# Designing a nanobody against a protein-tyrosine-phosphatase

The target was a protein-tyrosine-phosphatase from Pseudomonadota.

Target sequence: MTKVLFVCMGNICRSPMAEGMFRKAIQDAGLDRDVETDSAGTHAYHIGSAPDPRARQAARQRGADISGLRGRKVADDDFERFDYILVMDGDNYNRLIQRAPAHHHGKIRRLLSFSRKYPNLDVVDPYYGGTQGFEENLDMIEDAVQGLIREITGDTQVKMRSGS

Starting nanobody, numbered sequentially along the chain: QVQLQESGGGLVQAGGSLRLSCAASGRTFSDYDMAWFRQTPGKEREFVAAIYPGSGSTLYADSVKGRLTISRGNAKNTVSLQMNVLKPDDTAVYYCAARVFEGGYDKLYWGQGTQVTVSS

Predicted structure:
Amino acid sequence: MTKVLFVCMGNICRSPMAEGMFRKAIQDAGLDRDVETDSAGTHAYHIGSAPDPRARQAARQRGADISGLRGRKVADDDFERFDYILVMDGDNYNRLIQRAPAHHHGKIRRLLSFSRKYPNLDVVDPYYGGTQGFEENLDMIEDAVQGLIREITGDTQVKMRSGS
Amino acid sequence: QVQLQESGGGLVQAGGSLRLSCAASGRTFSDYDMAWFRQTPGKEREFVAAIYPGSGSTLYADSVKGRLTISRGNAKNTVSLQMNVLKPDDTAVYYCAARVFEGGYDKLYWGQGTQVTVSS
Repeated sequence: MTKVLFVCMGNICRSPMAEGMFRKAIQDAGLDRDVETDSAGTHAYHIGSAPDPRARQAARQRGADISGLRGRKVADDDFERFDYILVMDGDNYNRLIQRAPAHHHGKIRRLLSFSRKYPNLDVVDPYYGGTQGFEENLDMIEDAVQGLIREITGDTQVKMRSGS
Repeated sequence: QVQLQESGGGLVQAGGSLRLSCAASGRTFSDYDMAWFRQTPGKEREFVAAIYPGSGSTLYADSVKGRLTISRGNAKNTVSLQMNVLKPDDTAVYYCAARVFEGGYDKLYWGQGTQVTVSS
């Protein structure tokens, strides 16, 4: 079982969209029994909140239902539990590095490092950019999650074979 | 609950500079996003820039990147927008905003706006 955590600041816009799009891509690839997905925030501002309505609408239009997700803060146990901890931007990265034990720093990577189309960009906070900001972020997320699936299927064959 | 007051608007020639300021009353803004928006008549408010709490990370609209700089003065409860190399297209009412989490959702509190006019 490969475990993937998506992280942004508040866990109501970017990381729920990433979780939803990745879950859809994992299901479409027939990998839903082999991969666990979750999302969390670097801050506690939105614990218990549903995703932003604009995020829910944009994800739904791409076939991902995130309406059941609820915000949570990254817990210390997350650094041990997850194989991939994927951040949206440099601020997310810096905040997690400050908390994580050094031997877990290698798990913390930029989501767009898996993107072929957008490898040097961040998934920026769409809160202020209207509907267009959410759509642009989803374009980047979709490309990155395909790259992530390619890495997981190449890198995690040993983990997935443990049940055979 | 949160009151914001912009200042520093006015008339300036193209290529010129202007510095907007936004003062808050009541609550300390060190824990909240602060942002600037602008609006021309007949159009929706357009995002310009934001500054996040803690790290002070910033976000800019592409149309202003490299020309406008947002900064925060936590001791004075202020946010500023330094505007350089101004163009006639920058003419607008500029609004300060605070993003405050209340009652389970984010809410934007707005100032009254300050007019910036850039003449050719």

All structures and binding outcomes below were predicted by computer, and none was measured.

## 1. D33V, L59M and R99K

For D33V, L59M and R99K together, predicted binding was far lower than for the starting design. Originally, binder R99 in CDR3 formed a salt bridge with target D125, and binder D33 hydrogen-bonded to target Y128. Disturbing either may have been costly, but the variant could not be placed reliably on the target.

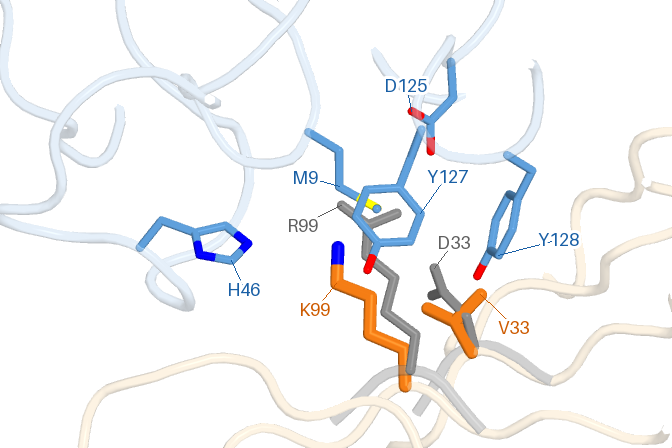
R99K and D33V are overlaid on the earlier pose near target D125, Y127 and Y128, with old side chains gray, new ones orange and target residues blue. In every panel, a dashed line is a polar contact in that particular model; the text follows the consensus of the predictions, so the two can differ.

## 2. G54S, D106Q and L108I

Predicted binding deteriorated after G54S, D106Q and L108I. In the starting design, still the current lead, binder D106 hydrogen-bonded to target H46 and joined binder L108 against target Y127. Reshaping these CDR3 side chains may have spoiled that fit, although the variant's pose was uncertain.

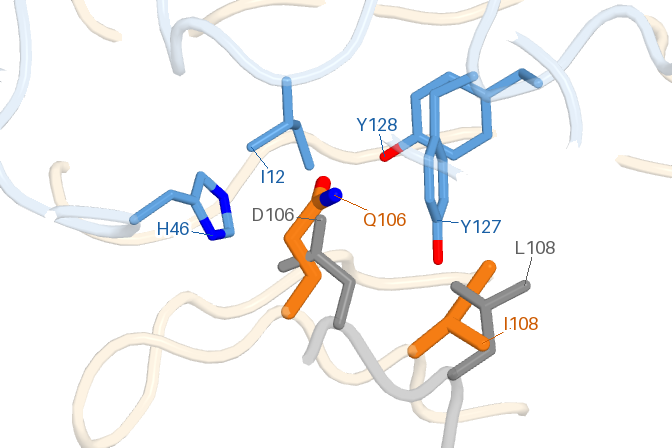
D106Q and L108I are shown with target I12, H46, Y127 and Y128.

## 3. P53S, S55A and L59Y

The CDR2 mutations P53S, S55A and L59Y were flagged in the prediction as probably loosening binding. Alanine lacked the hydroxyl available to binder S55, which had hydrogen-bonded to target D91. With combined mutations and no dependable pose, that explanation remained tentative.

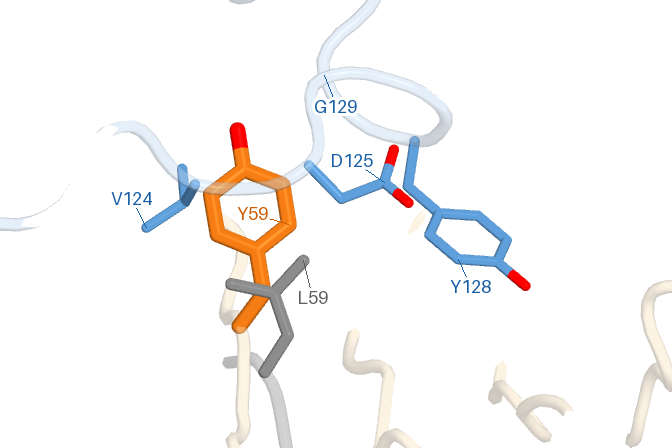
L59Y is shown with target V124, D125 and Y128.

## 4. Y52K, G54F and G103P

The computed affinity of the Y52K, G54F and G103P variant came out ahead, making it the current lead. Binder Y52 had rested against target M9 and hydrogen-bonded to target D125, whereas the positively charged lysine formed a salt bridge with that aspartate. Binder F54 and P103 only grazed the target. Charge pairing was a plausible contributor, though this variant did not isolate it.

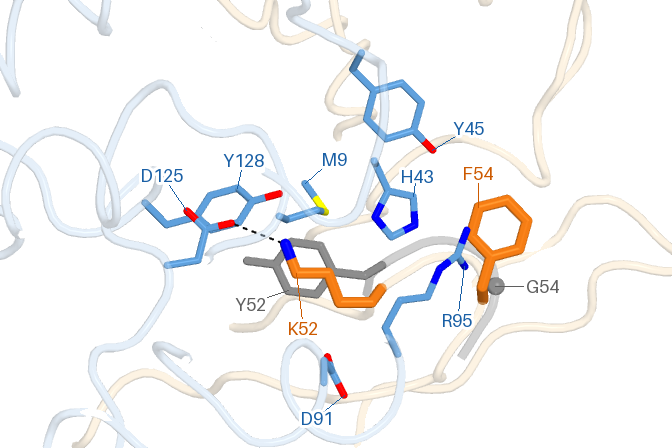
Y52K and G54F appear with target M9, H43, Y45, R95 and D125.

## 5. R99S and G104P

The R99S and G104P variant was predicted to bind far less strongly and yielded no trustworthy pose. Serine could not reproduce the salt bridge from binder R99 to target D125. The backbone of binder G104 had hydrogen-bonded to target H46 and S49, an arrangement that proline, rigid and lacking an amide hydrogen, might have prevented.

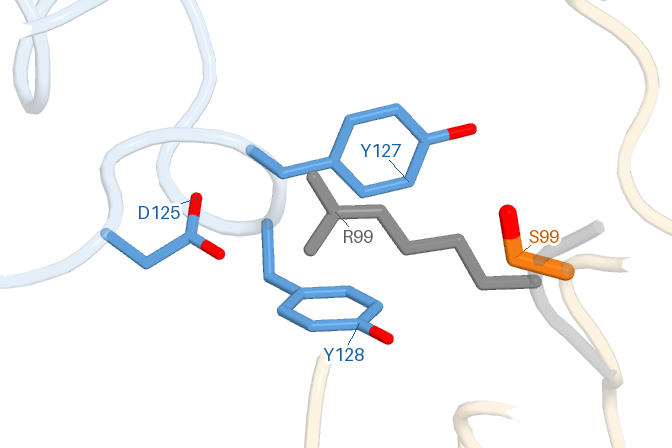
R99S is overlaid on the earlier pose beside target D125, Y127 and Y128.

## 6. S30Y and E102G

For S30Y with E102G, predicted binding was higher, and both were carried forward. Binder position 30 made no lasting contact before or after, while position 102 kept its backbone hydrogen bond to target H46. Nearby, binder Y105 gained packing against target I12 and hydrogen bonds to the backbone of target A50 and P51. Glycine may have let CDR3 settle more closely, but its effect was not separated from that of S30Y.

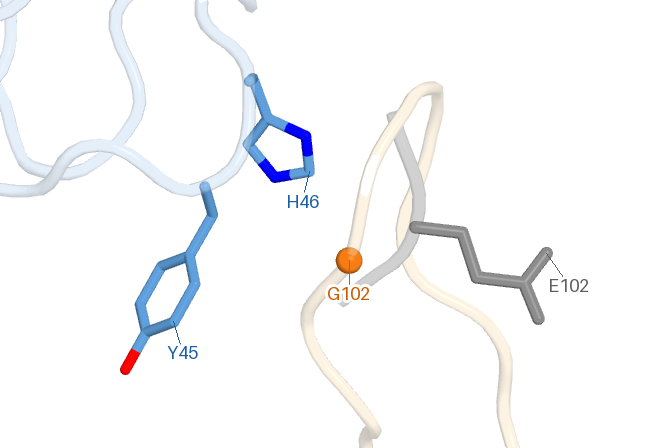
E102G is shown with target Y45 and H46.

## 7. P53G

Modelled binding improved after P53G, which joined the current lead. Neither residue at this CDR2 position made steady contact, suggesting an indirect effect of backbone freedom. Binder D31 gained a hydrogen bond to target Y45. Binder D33 lost its hydrogen bond to target Y128 but also no longer sat near the like charge of target D125.

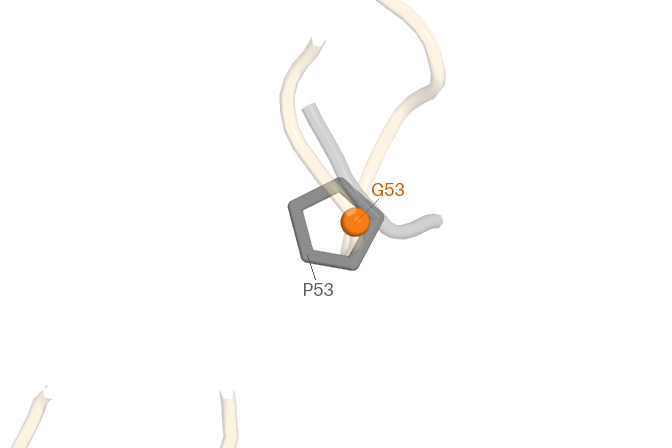
P53G is shown with no target residue close enough to draw.

## 8. L59M

L59M was predicted to be about indistinguishable from the current lead and was not retained. In CDR2, leucine had leaned on target V124, while methionine lay against target D125 and Y128. One nonpolar side chain apparently served about as well as the other.

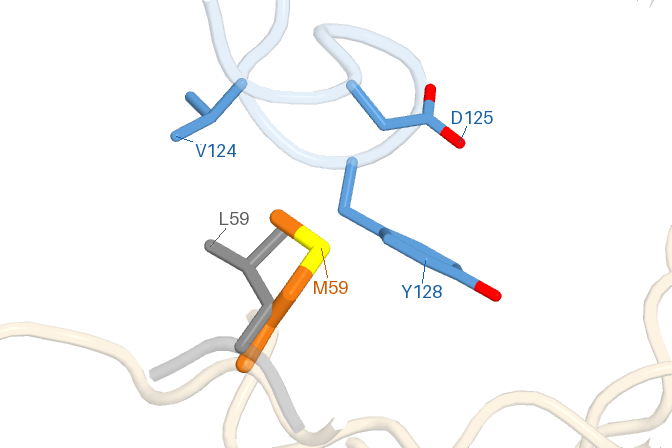
L59M appears beside target V124, D125 and Y128.

## 9. F101G

The computed affinity of the F101G variant came out far behind the current lead. The CDR3 phenylalanine had packed against target M9 and Y45, whereas glycine scarcely reached Y45. Binder Y105 also lost its hydrogen bonds to the target backbone, so the ring may have both covered a nonpolar patch and supported the loop.

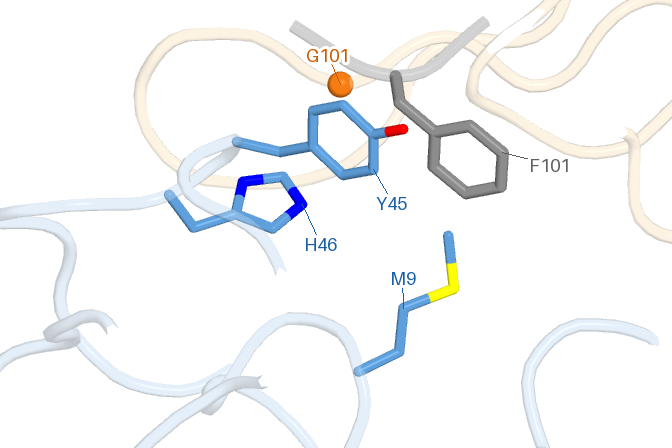
F101G is shown with target M9, Y45 and H46.

## 10. K52Y

The K52Y reversion was expected to bind less strongly, so lysine stayed. Tyrosine packed against target D125 and Y128 and hydrogen-bonded to the D125 backbone, but the salt bridge disappeared. So did the hydrogen bond from binder S57 to target D91 and the contact of binder L59 with target V124. Lysine seemed better suited to this acidic neighbourhood.

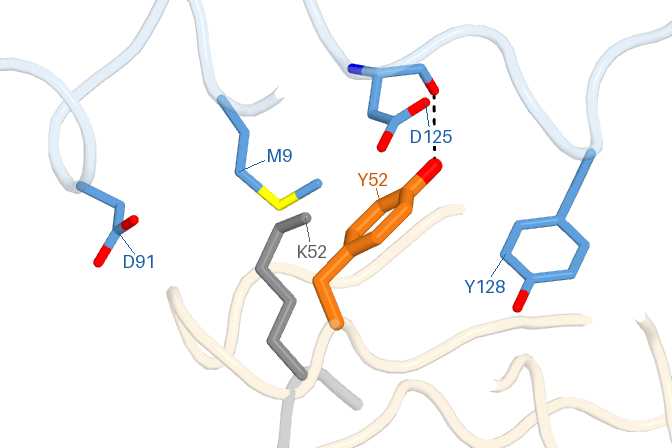
K52Y appears with target M9, D91, D125 and Y128.

## 11. K107F

For K107F, predicted binding was far lower. Both side chains merely brushed target Y127, so direct contacts did not explain the drop. However, binder Y105 lost its packing against target I12 and its hydrogen bonds to target A50 and P51, suggesting that CDR3 had shifted.

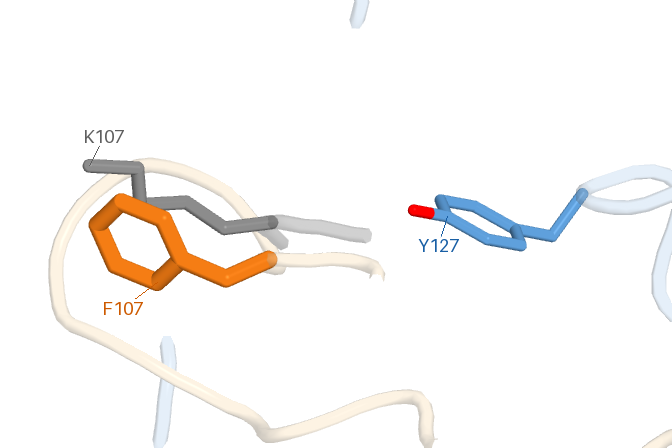
K107F is shown beside target Y127.

## 12. F54T and F101V

Modelled binding deteriorated sharply after F54T and F101V. Binder position 54 lost contact with target H43, and the smaller valine at 101 reached target Y45 but not M9. Binder Y105 again lost its hydrogen bonds. Removing either aromatic ring could have contributed.

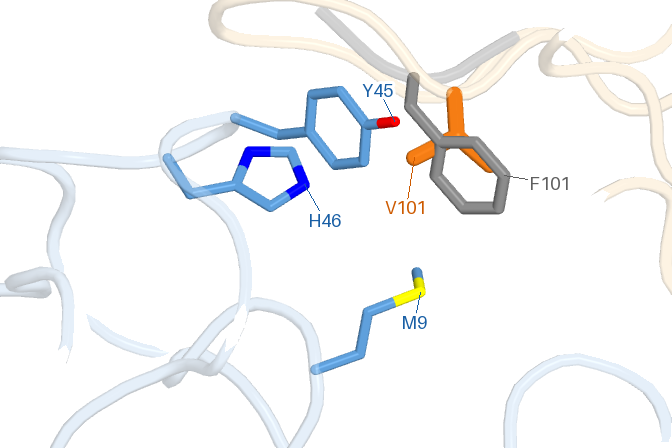
F101V is shown with target M9, Y45 and H46.

## 13. F101P

F101P was flagged as probably far looser than the current lead in the prediction. Like valine, proline retained packing against target Y45 but missed M9, and binder D31 lost its hydrogen bond to target Y45. Binder Y105 kept its hydrogen bonds this time. Every replacement of F101 had lost M9 and left binder D33 near target D125, making these the more consistent explanations.

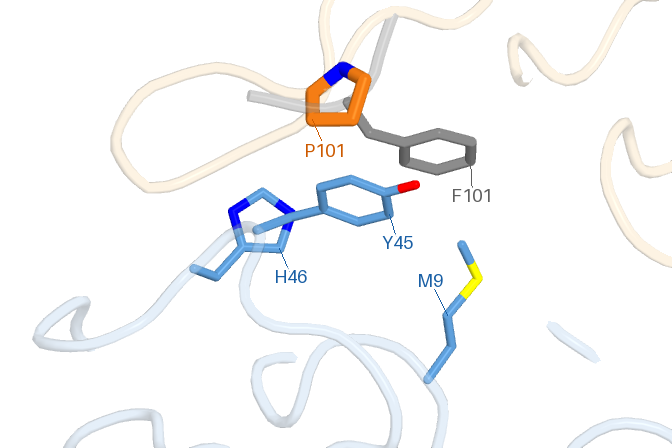
F101P appears with target M9, Y45 and H46.

## 14. F54E

The computed affinity of the F54E variant came out ahead, and it became the current lead. Phenylalanine in CDR2 had simply rested against target H43, whereas glutamate hydrogen-bonded to it and formed a salt bridge with target R95. Matching this polar, basic patch apparently outweighed losing the salt bridge between binder K52 and target D125.

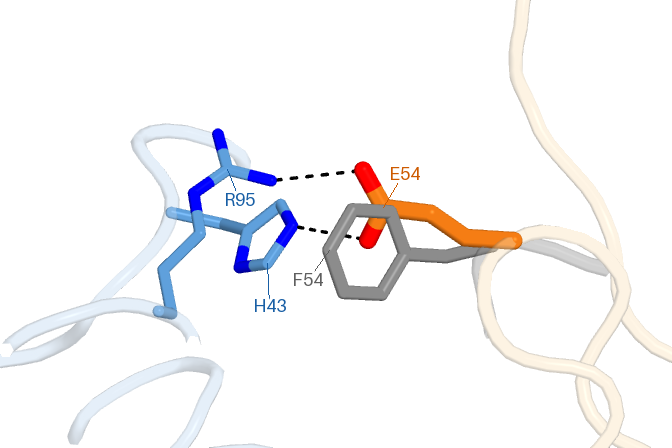
F54E is shown with target H43 and R95.

## 15. S57E

The S57E variant was predicted to bind less strongly. The CDR2 serine had hydrogen-bonded to target D91, while glutamate placed a negative charge beside it. Binder K52 gained a salt bridge to that aspartate, seemingly too little to offset the repulsion and the lost hydrogen bond.

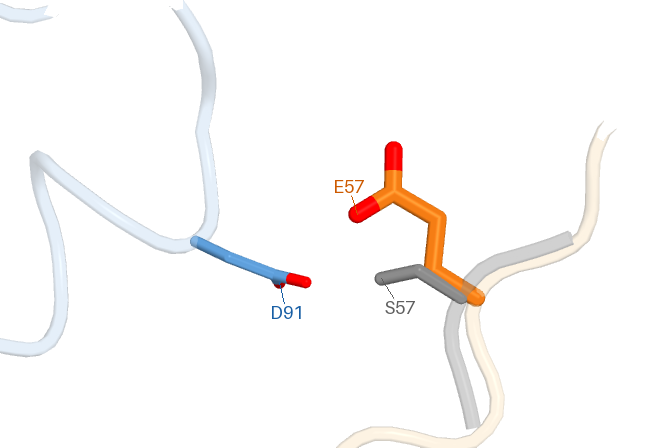
S57E appears beside target D91.

## 16. D31T, G102T and L108M

For D31T, G102T and L108M together, predicted binding was far lower. Threonine at binder position 31 gave up the hydrogen bond and packing with target Y45. Binder T102 kept the backbone bond to target H46, and binder M108 touched target Y128 as well as Y127. The CDR1 loss was the most visible, but no mutation could be blamed alone.

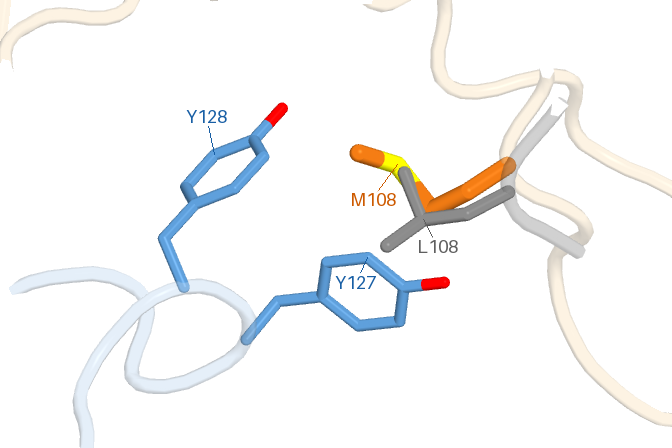
L108M is shown with target Y127 and Y128.

## 17. G102P

Modelled binding deteriorated greatly after G102P. Glutamate, glycine and threonine at this CDR3 position had all made a backbone hydrogen bond to target H46. Proline did not, probably because its ring removed the amide hydrogen and constrained the loop. Binder D31 and Y105 also lost some of their contacts.

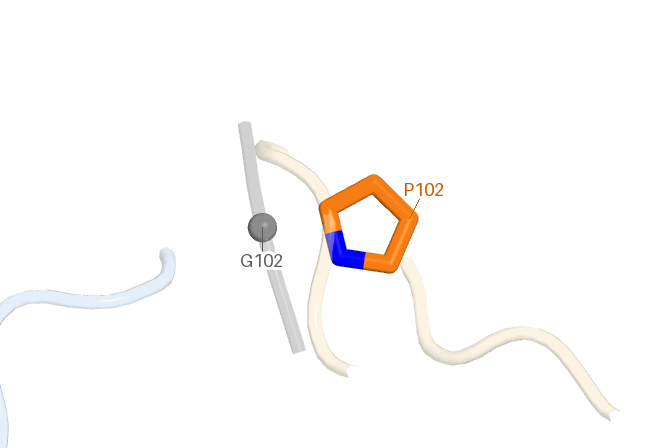
G102P is shown with no target residue near enough to draw.

## The final design and what the target favored

The best design was variant 14, predicted to bind far better than the start. It carried S30Y, Y52K, P53G, G54E (by way of phenylalanine), E102G and G103P.

Final sequence: QVQLQESGGGLVQAGGSLRLSCAASGRTFYDYDMAWFRQTPGKEREFVAAIKGESGSTLYADSVKGRLTISRGNAKNTVSLQMNVLKPDDTAVYYCAARVFGPGYDKLYWGQGTQVTVSS

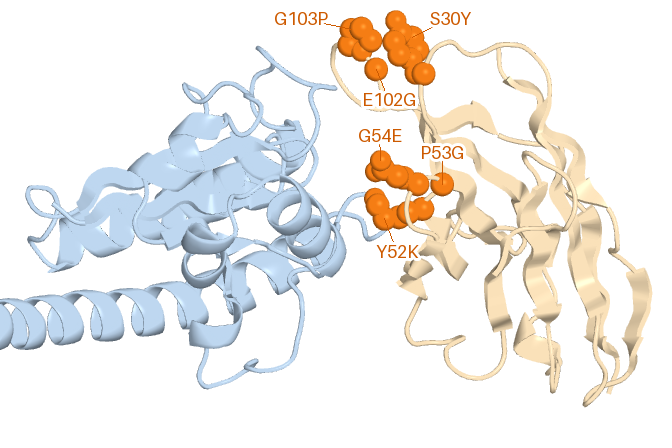
The final complex is shown with the target pale blue, the binder pale orange and side chains that differ from the start as orange spheres.

The predictions favored an interface carried largely by CDR3. It used arginine at 99 against target D125, a large aromatic residue at 101 spanning target M9 and Y45, and tyrosine at 105 against target I12 and residues 50 to 53. Binder glycines 102 and 104 offered their backbones to target H46, while binder D106 and L108 met target Y127. Outside that loop, binder D31 engaged target Y45, and the nonpolar binder residues A35, F37, F47 and A50, never varied, surrounded target Y128.

In CDR2, the predictions favored lysine at 52, glycine at 53, an acid at 54 facing target H43 and R95, and small hydroxyl side chains at 55 and 57 facing target D91. They argued against placing an acid beside target D91, shrinking binder F101, or introducing proline at 102 or phenylalanine at 107. Replacing binder R99 also looked unfavorable, although it was tested only alongside other mutations.